How does a binder grip a surface made partly of greasy side chains and partly of bare backbone? This site on a DUF1036 domain-containing protein from Streptomyces mixes aromatic and methionine side chains on strands with loops bearing glycine, leucine and charged residues. A nanobody must cover the nonpolar parts without leaving buried polar groups short of partners.

The target sequence: MLQYLNSCPFMVSVAIMRHTPNCPDGGDWTKEGWWNIPPGGSAIAYDGDLGAVYPWWCDYVMGGGVVWPGSGIYRYLTLRRFRWCEWTSSSDAFQANMYLFNVDGAADQTWNIVP

The starting nanobody: QVQLQESGGGLVQAGGSLRLSCAASERLDNNYIVGWFRQGPGKEREFAAAIVFVIDHAYYADSVKGRFTISRDNDKNTVYLQMNSLKPDDTAVYYCAAVELLFIDLPTEEDDYDYWGQGTQVTVSS

Backbone model:
């Protein structure tokens, strides 16, 4: 499972991008948001074996007036709730610099979001 | 407590331009969203535009997209609405509103916003 812990004193919001070959609206990835995590809380963004999906995942984290650093993986997201193929956009979309990470064959990954 | 004051309204000919200003009583930090709403004669108040400070991203209602531009000046605690190619249907009282972005969908409803200005009248003559 892909889990996020919020160690910030403020709410954080998480979007993810997961490998999904032949996504109906184009591309091979699905991006989805938002998991809104209260201070000291946690969320499970994907409840399955991560290594069985794909080695590489992306996320995007914002809260408290800041955006966590990305890896140069640019995708359009929306502040609405969404589940889109990787190249899908809308009139209210913004360009997000997503963070790329490797699960290294692990079934589980936990991220601790800190200030 | 945040207080908002609009200015820049007035009478303008169709096809003309106006720039509205929204001054905040204190500097708004990056977790704020500032929006503009408008209420035409006999109509309900409707969303026009908003700017999300943390990502510096503007969002527009379809009716104003391409004609209106929202921006901000951090040094002056001011948000601007540049209105170009004005039409008689743009005649309304324009309201500035603000809310903290906590964790939810992009706020496009008046009930989503916590702080409001008094409004400024824009009249577009044919």

Every structure and binding change here is a computational prediction, not an observation. Each design makes swaps in the current lead, initially the starting nanobody, which meets the target with all three binding loops, CDR1 to CDR3.

## Design 1: N30P

N30P, in CDR1, gives a poorer predicted binder. The original asparagine rests against target G65, while the variant cannot be placed reliably. Proline may restrict the loop's backbone unhelpfully.

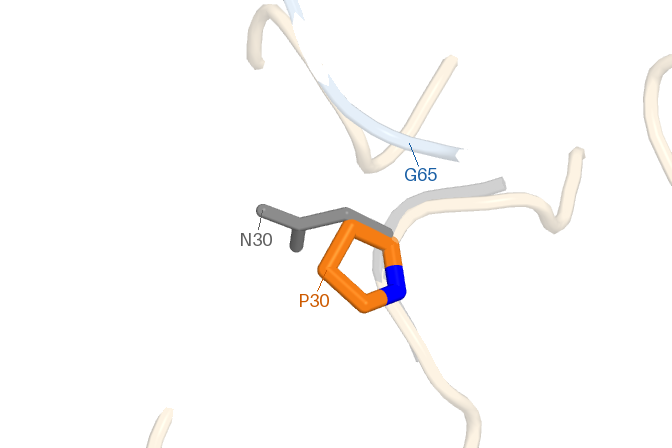
N30P near target G65, overlaid on the earlier pose, with the old side chain gray, the new one orange and the target blue. In every panel, a dashed line is a polar contact in that particular model; only those that persist from model to model count as bonds in the text.

## Design 2: V54L, H57Y, I104V

With V54L and H57Y in CDR2 and I104V in CDR3, the modelled interaction gets weaker. In the lead, V54 lies against target G65 and V66, H57 touches target F94 and hydrogen-bonds to the A93 backbone, and I104 grazes target N36 and L79. The larger CDR2 residues may not fit, but the new pose is uncertain.

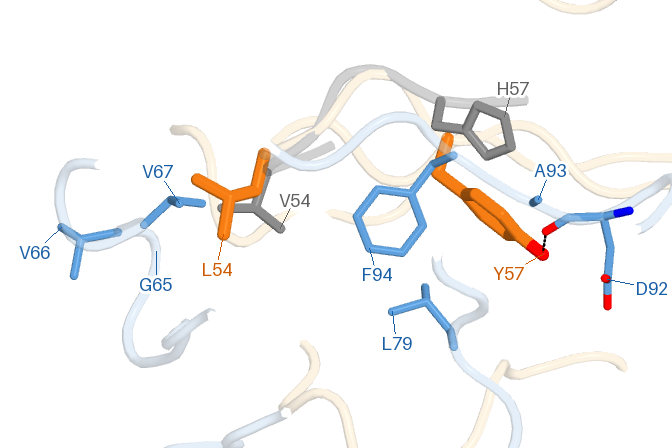
H57Y and V54L with target G65, V66, A93 and F94.

## Design 3: N31L, H57L

Combining N31L and H57L makes a much poorer predicted binder. N31 normally meets target G64, and no trustworthy pose shows where either leucine goes. A leucine side chain cannot reproduce histidine's hydrogen bond, which may contribute.

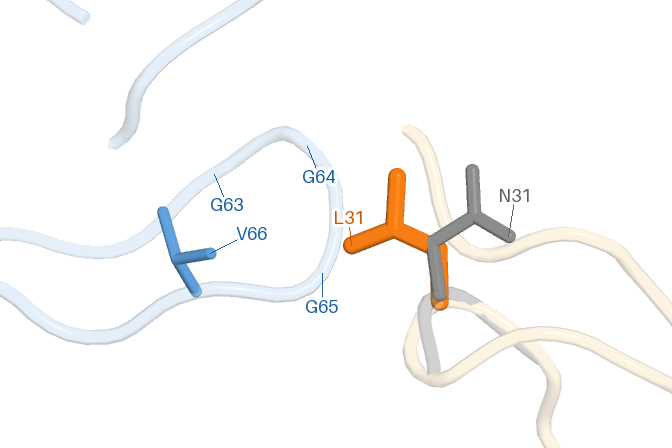
N31L overlaid on the earlier pose, beside target G63 to V66.

## Design 4: N31T, V99L, E109D

N31T, with V99L and E109D in CDR3, yields a much better predicted binder, which becomes the current lead. Threonine touches target G64 just as asparagine did, and neither CDR3 position has a steady target contact before or after.

Elsewhere, binder Y59 settles against target L79 as binder V52 and L106 leave it, and framework K65 loses its hydrogen bond to target S91. This suggests a reseated interface, though no single swap can take the credit.

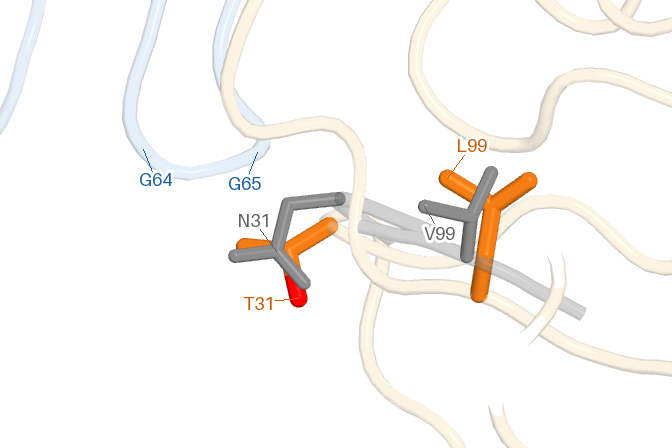
N31T and V99L, with target G64 and G65.

## Design 5: T31H, I55L, D105Q

The modelled interaction gets much weaker with T31H, I55L and D105Q. The lead's T31 meets target G64, its I55 sits against target L79 and F94, and its D105 brushes target L79 and R80. Altered branching at 55 could spoil the fit, but there is no dependable pose to check.

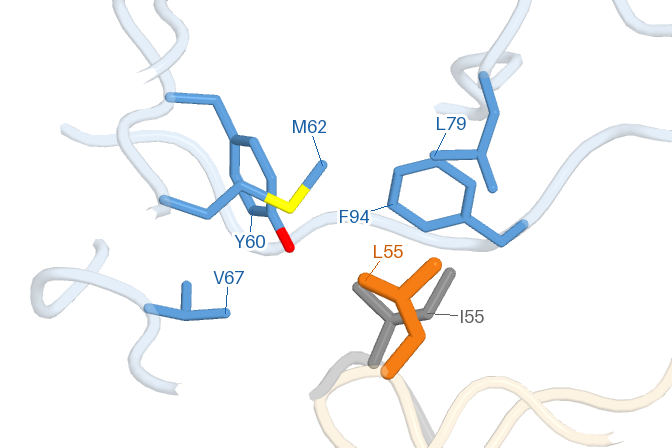
I55L overlaid on the earlier pose, near target M62, L79 and F94.

## Design 6: T31N, I104V, D109E

Two reversions, T31N and D109E, plus I104V give a much poorer predicted binder. Valine keeps the target partners that I104 has in the current lead (S13, W34, M62 and L79) and adds a backbone hydrogen bond to S13. Binder N31 reaches target G65 as well as G64, position 109 stays clear, and binder H57 shifts its hydrogen bond from target A93 to D92. These contacts do not explain the drop.

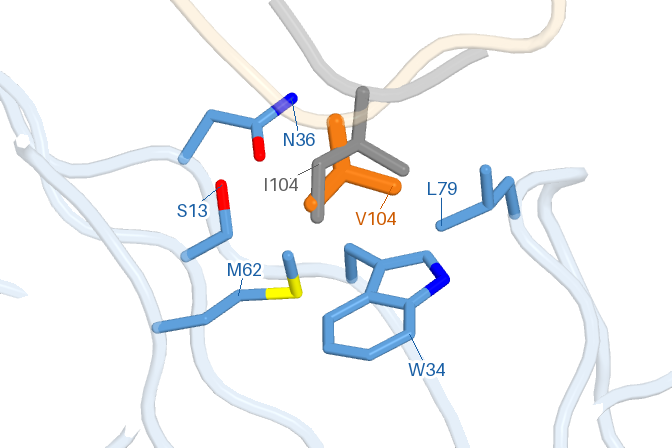
I104V among target S13, W34, M62 and L79.

## Design 7: T31S, I55S, Y59D

After T31S, I55S and Y59D, the modelled interaction is far weaker. No reliable pose emerges. The lead's I55 and Y59 both cover target L79, and small polar replacements probably do that poorly. Y59 also touches target D92, which could repel an aspartate.

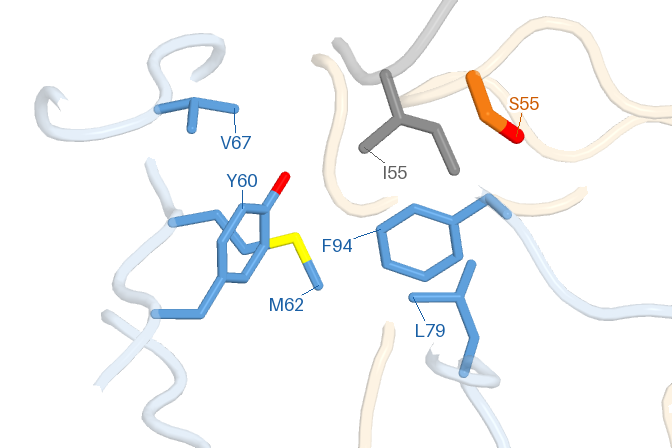
I55S with target M62, L79 and F94.

## Design 8: T31N, P107I

Pairing T31N with P107I produces a much poorer predicted binder. The swaps replace the threonine at target G64 and a CDR3 proline that skims target L79, leaving the pose unresolved. Asparagine at 31 again accompanies a loss, but removing a rigid proline could also matter.

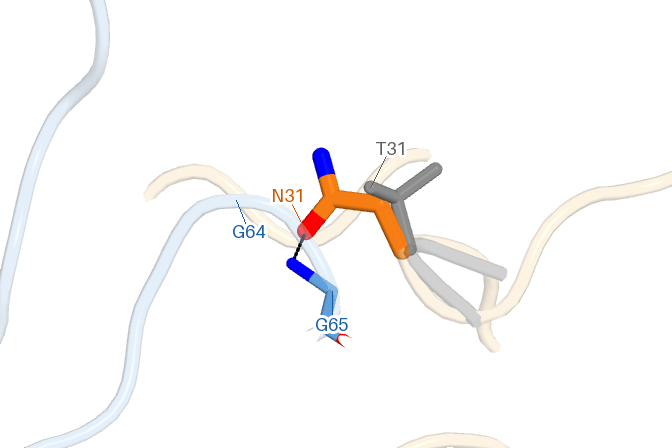
T31N beside target G64 and G65.

## Design 9: T31R, D105L, P107G

T31R, D105L and P107G weaken the modelled interaction. Arginine still meets target G64, leucine only brushes target L79, and glycine loses proline's faint contact there. Binder L106 moves from target D92 to L79, which binder Y59 releases. A more flexible CDR3 may underlie this shuffle.

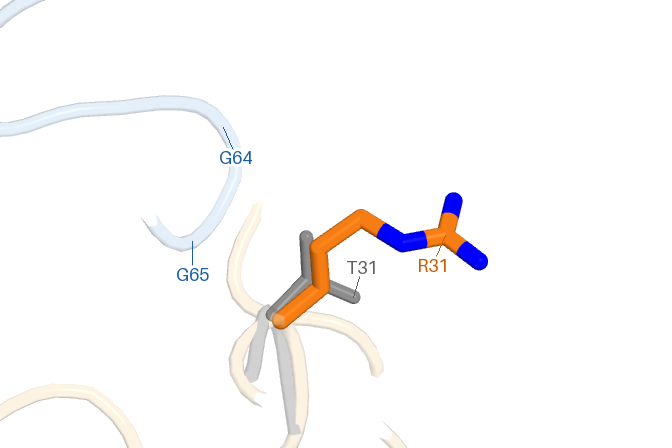
T31R beside target G64 and G65.

## Design 10: L102F, I104W, D105E

Enlarging CDR3 residues through L102F, I104W and D105E makes a much poorer predicted binder. Tryptophan keeps target W34, reaches R81 and forms a backbone hydrogen bond with L79, but gives up S13 and M62. It may be too bulky for isoleucine's spot. Position 102 loses its light touch on target M11, while glutamate remains as peripheral as aspartate.

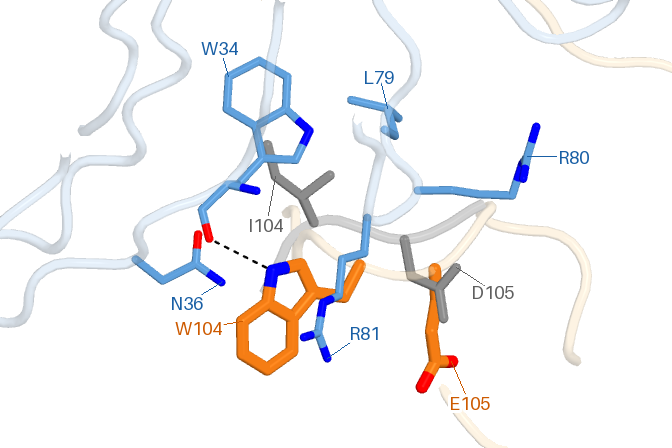
I104W and D105E near target W34, L79, R80 and R81, with the old binder overlaid on the new pose.

## Design 11: L102I, D105G

With L102I and D105G, the modelled interaction gets stronger, and both swaps enter the current lead. Position 102 still grazes target M11, while 105 keeps a faint contact with target L79 and loses that with R80. The contacts offer little explanation. Glycine might let the loop bend more comfortably, but its effect is not isolated.

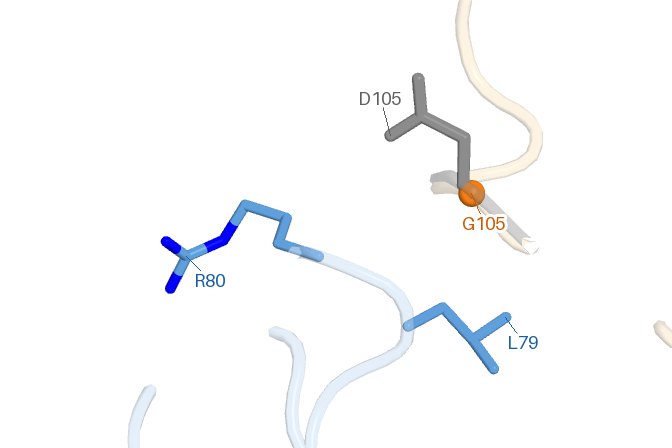
D105G beside target L79 and R80.

## Design 12: T31I, Y59N

The variant carrying T31I and Y59N is a much poorer predicted binder. Its placement is uncertain. Isoleucine removes the hydroxyl from the residue at target G64, and asparagine lacks the broad ring of the tyrosine that meets target L79 and D92. Either loss could be responsible.

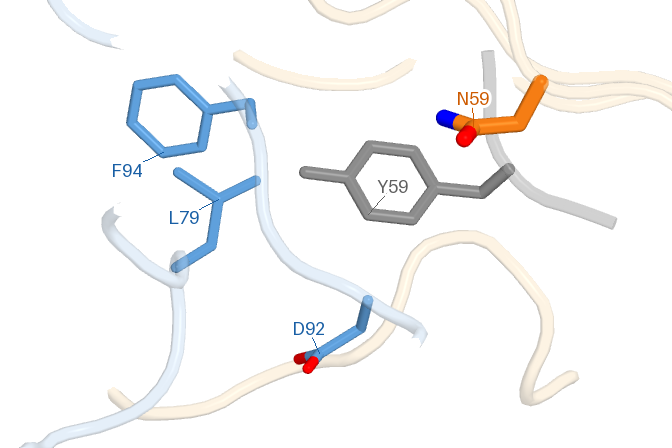
Y59N with target L79, D92 and F94.

## Design 13: L106N

L106N alone makes the modelled interaction much weaker. Leucine lies against target R80 and D92, whereas asparagine holds no steady contact, and gains elsewhere at target L79, M11 and N36 do not compensate. Even charged residues have hydrocarbon segments, which leucine probably covers better.

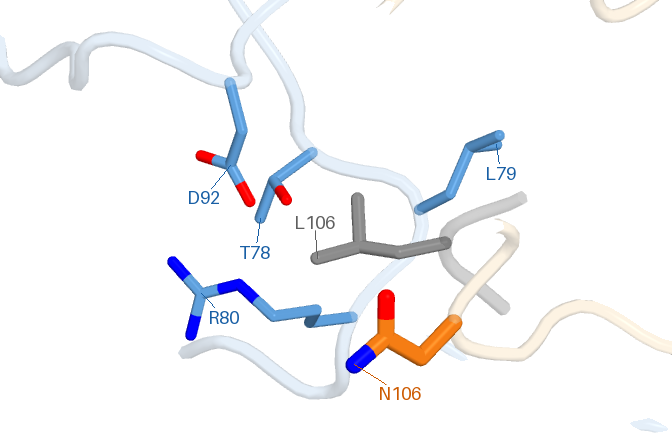
L106N with target T78, L79, R80 and D92.

## Design 14: I55V

Trimming one carbon with I55V gives a much poorer predicted binder. Isoleucine spans target L79 and F94, but valine reaches only F94. Binder Y59 and G105 gain hydrogen bonds to the target backbone, yet the design still falls behind, suggesting that the nonpolar bridge matters more.

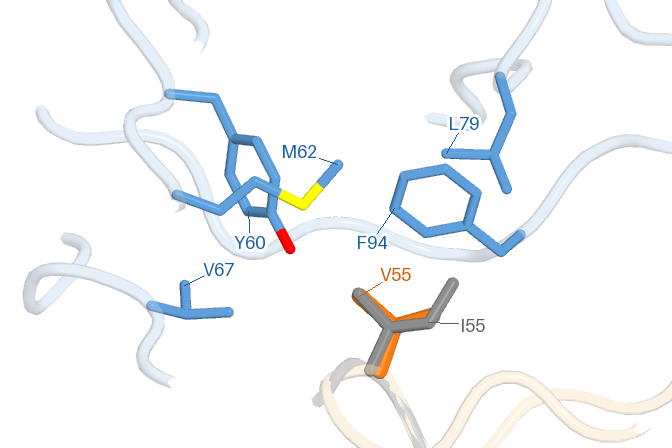
I55V with target M62, L79 and F94.

## Design 15: V54P, F103I

Together, V54P and F103I leave the modelled interaction far weaker. Proline retains target G65 and V66, but isoleucine loses phenylalanine's contact with target M11. Binder N30 and T31 also leave the target's glycine loop, and binder I55 leaves target L79, so the disturbance appears to spread.

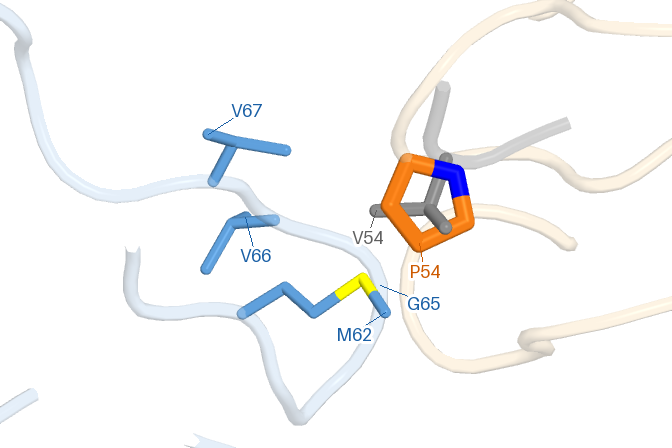
V54P beside target M62, G65, V66 and V67.

## Design 16: I104P

I104P gives a better predicted binder and becomes the current lead. Proline nestles against target S13, W34, M62 and L79, as isoleucine did. Around it, binder I102 closes onto target M11, binder F103 moves from M11 to target N36, and binder G105 forms a backbone-to-backbone hydrogen bond with target L79. The ring plausibly holds CDR3 in a useful shape while preserving nonpolar contact.

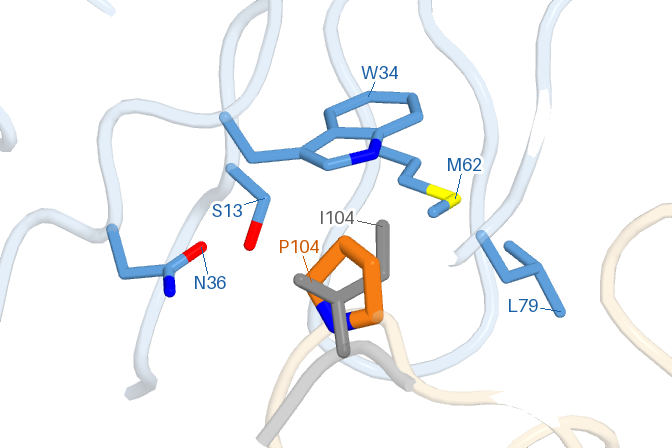
I104P among target S13, W34, M62 and L79.

## Design 17: V54Y, I102V, F103M

V54Y, I102V and F103M result in a poorer predicted binder. Tyrosine adds target M62 and G63 to valine's partners and hydrogen-bonds to the G64 and G65 backbone. Binder V102 keeps target M11, and M103 touches both that residue and target N36. The richer contacts do not explain the loss, though strain or the cost of shedding water might.

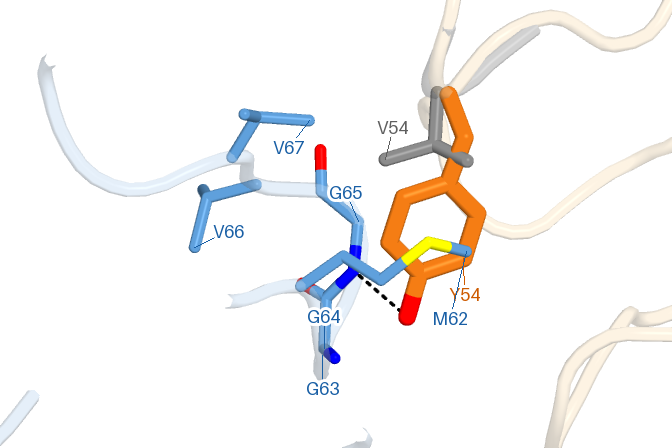
V54Y along target M62 to V67.

## What this target wants

The best predicted binder is design 16, far ahead of the start and carrying N31T, V99L, L102I, I104P, D105G and E109D.

Its sequence: QVQLQESGGGLVQAGGSLRLSCAASERLDNTYIVGWFRQGPGKEREFAAAIVFVIDHAYYADSVKGRFTISRDNDKNTVYLQMNSLKPDDTAVYYCAALELIFPGLPTDEDDYDYWGQGTQVTVSS

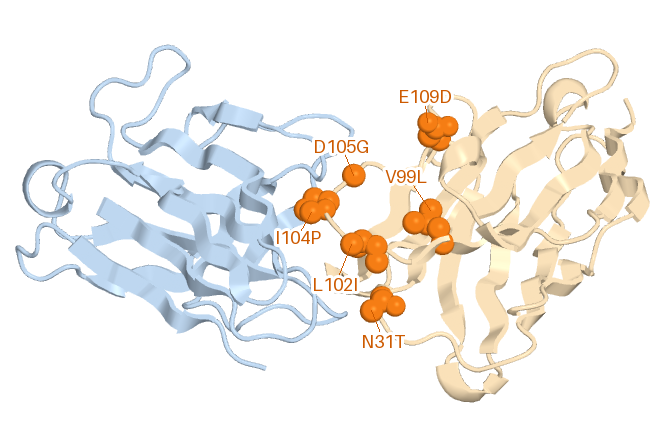
The final complex, with the target pale blue, the binder pale orange and the changed side chains as orange spheres.

The predictions favor closely fitted nonpolar contact around target L79 and F94. Single swaps give the clearest evidence: isoleucine at binder position 55 to span those residues, leucine at 106 against target R80 and D92, and compact proline at 104 against target S13, W34, M62 and L79.

Combined swaps give more tentative support to binder T31 and V54 along the target's glycine loop, H57 bonding to the target A93 backbone, and aromatic Y59 over target L79 and D92. The same caution applies to binder I102 and F103 at target M11 and N36, and to glycine at 105.

The predictions discourage proline at binder position 30, shortening 55, making 106 polar and, less certainly, adding bulk at 54 or 104. Extra hydrogen bonds alone are a poor guide, since several designs gain them while the modelled interaction gets weaker.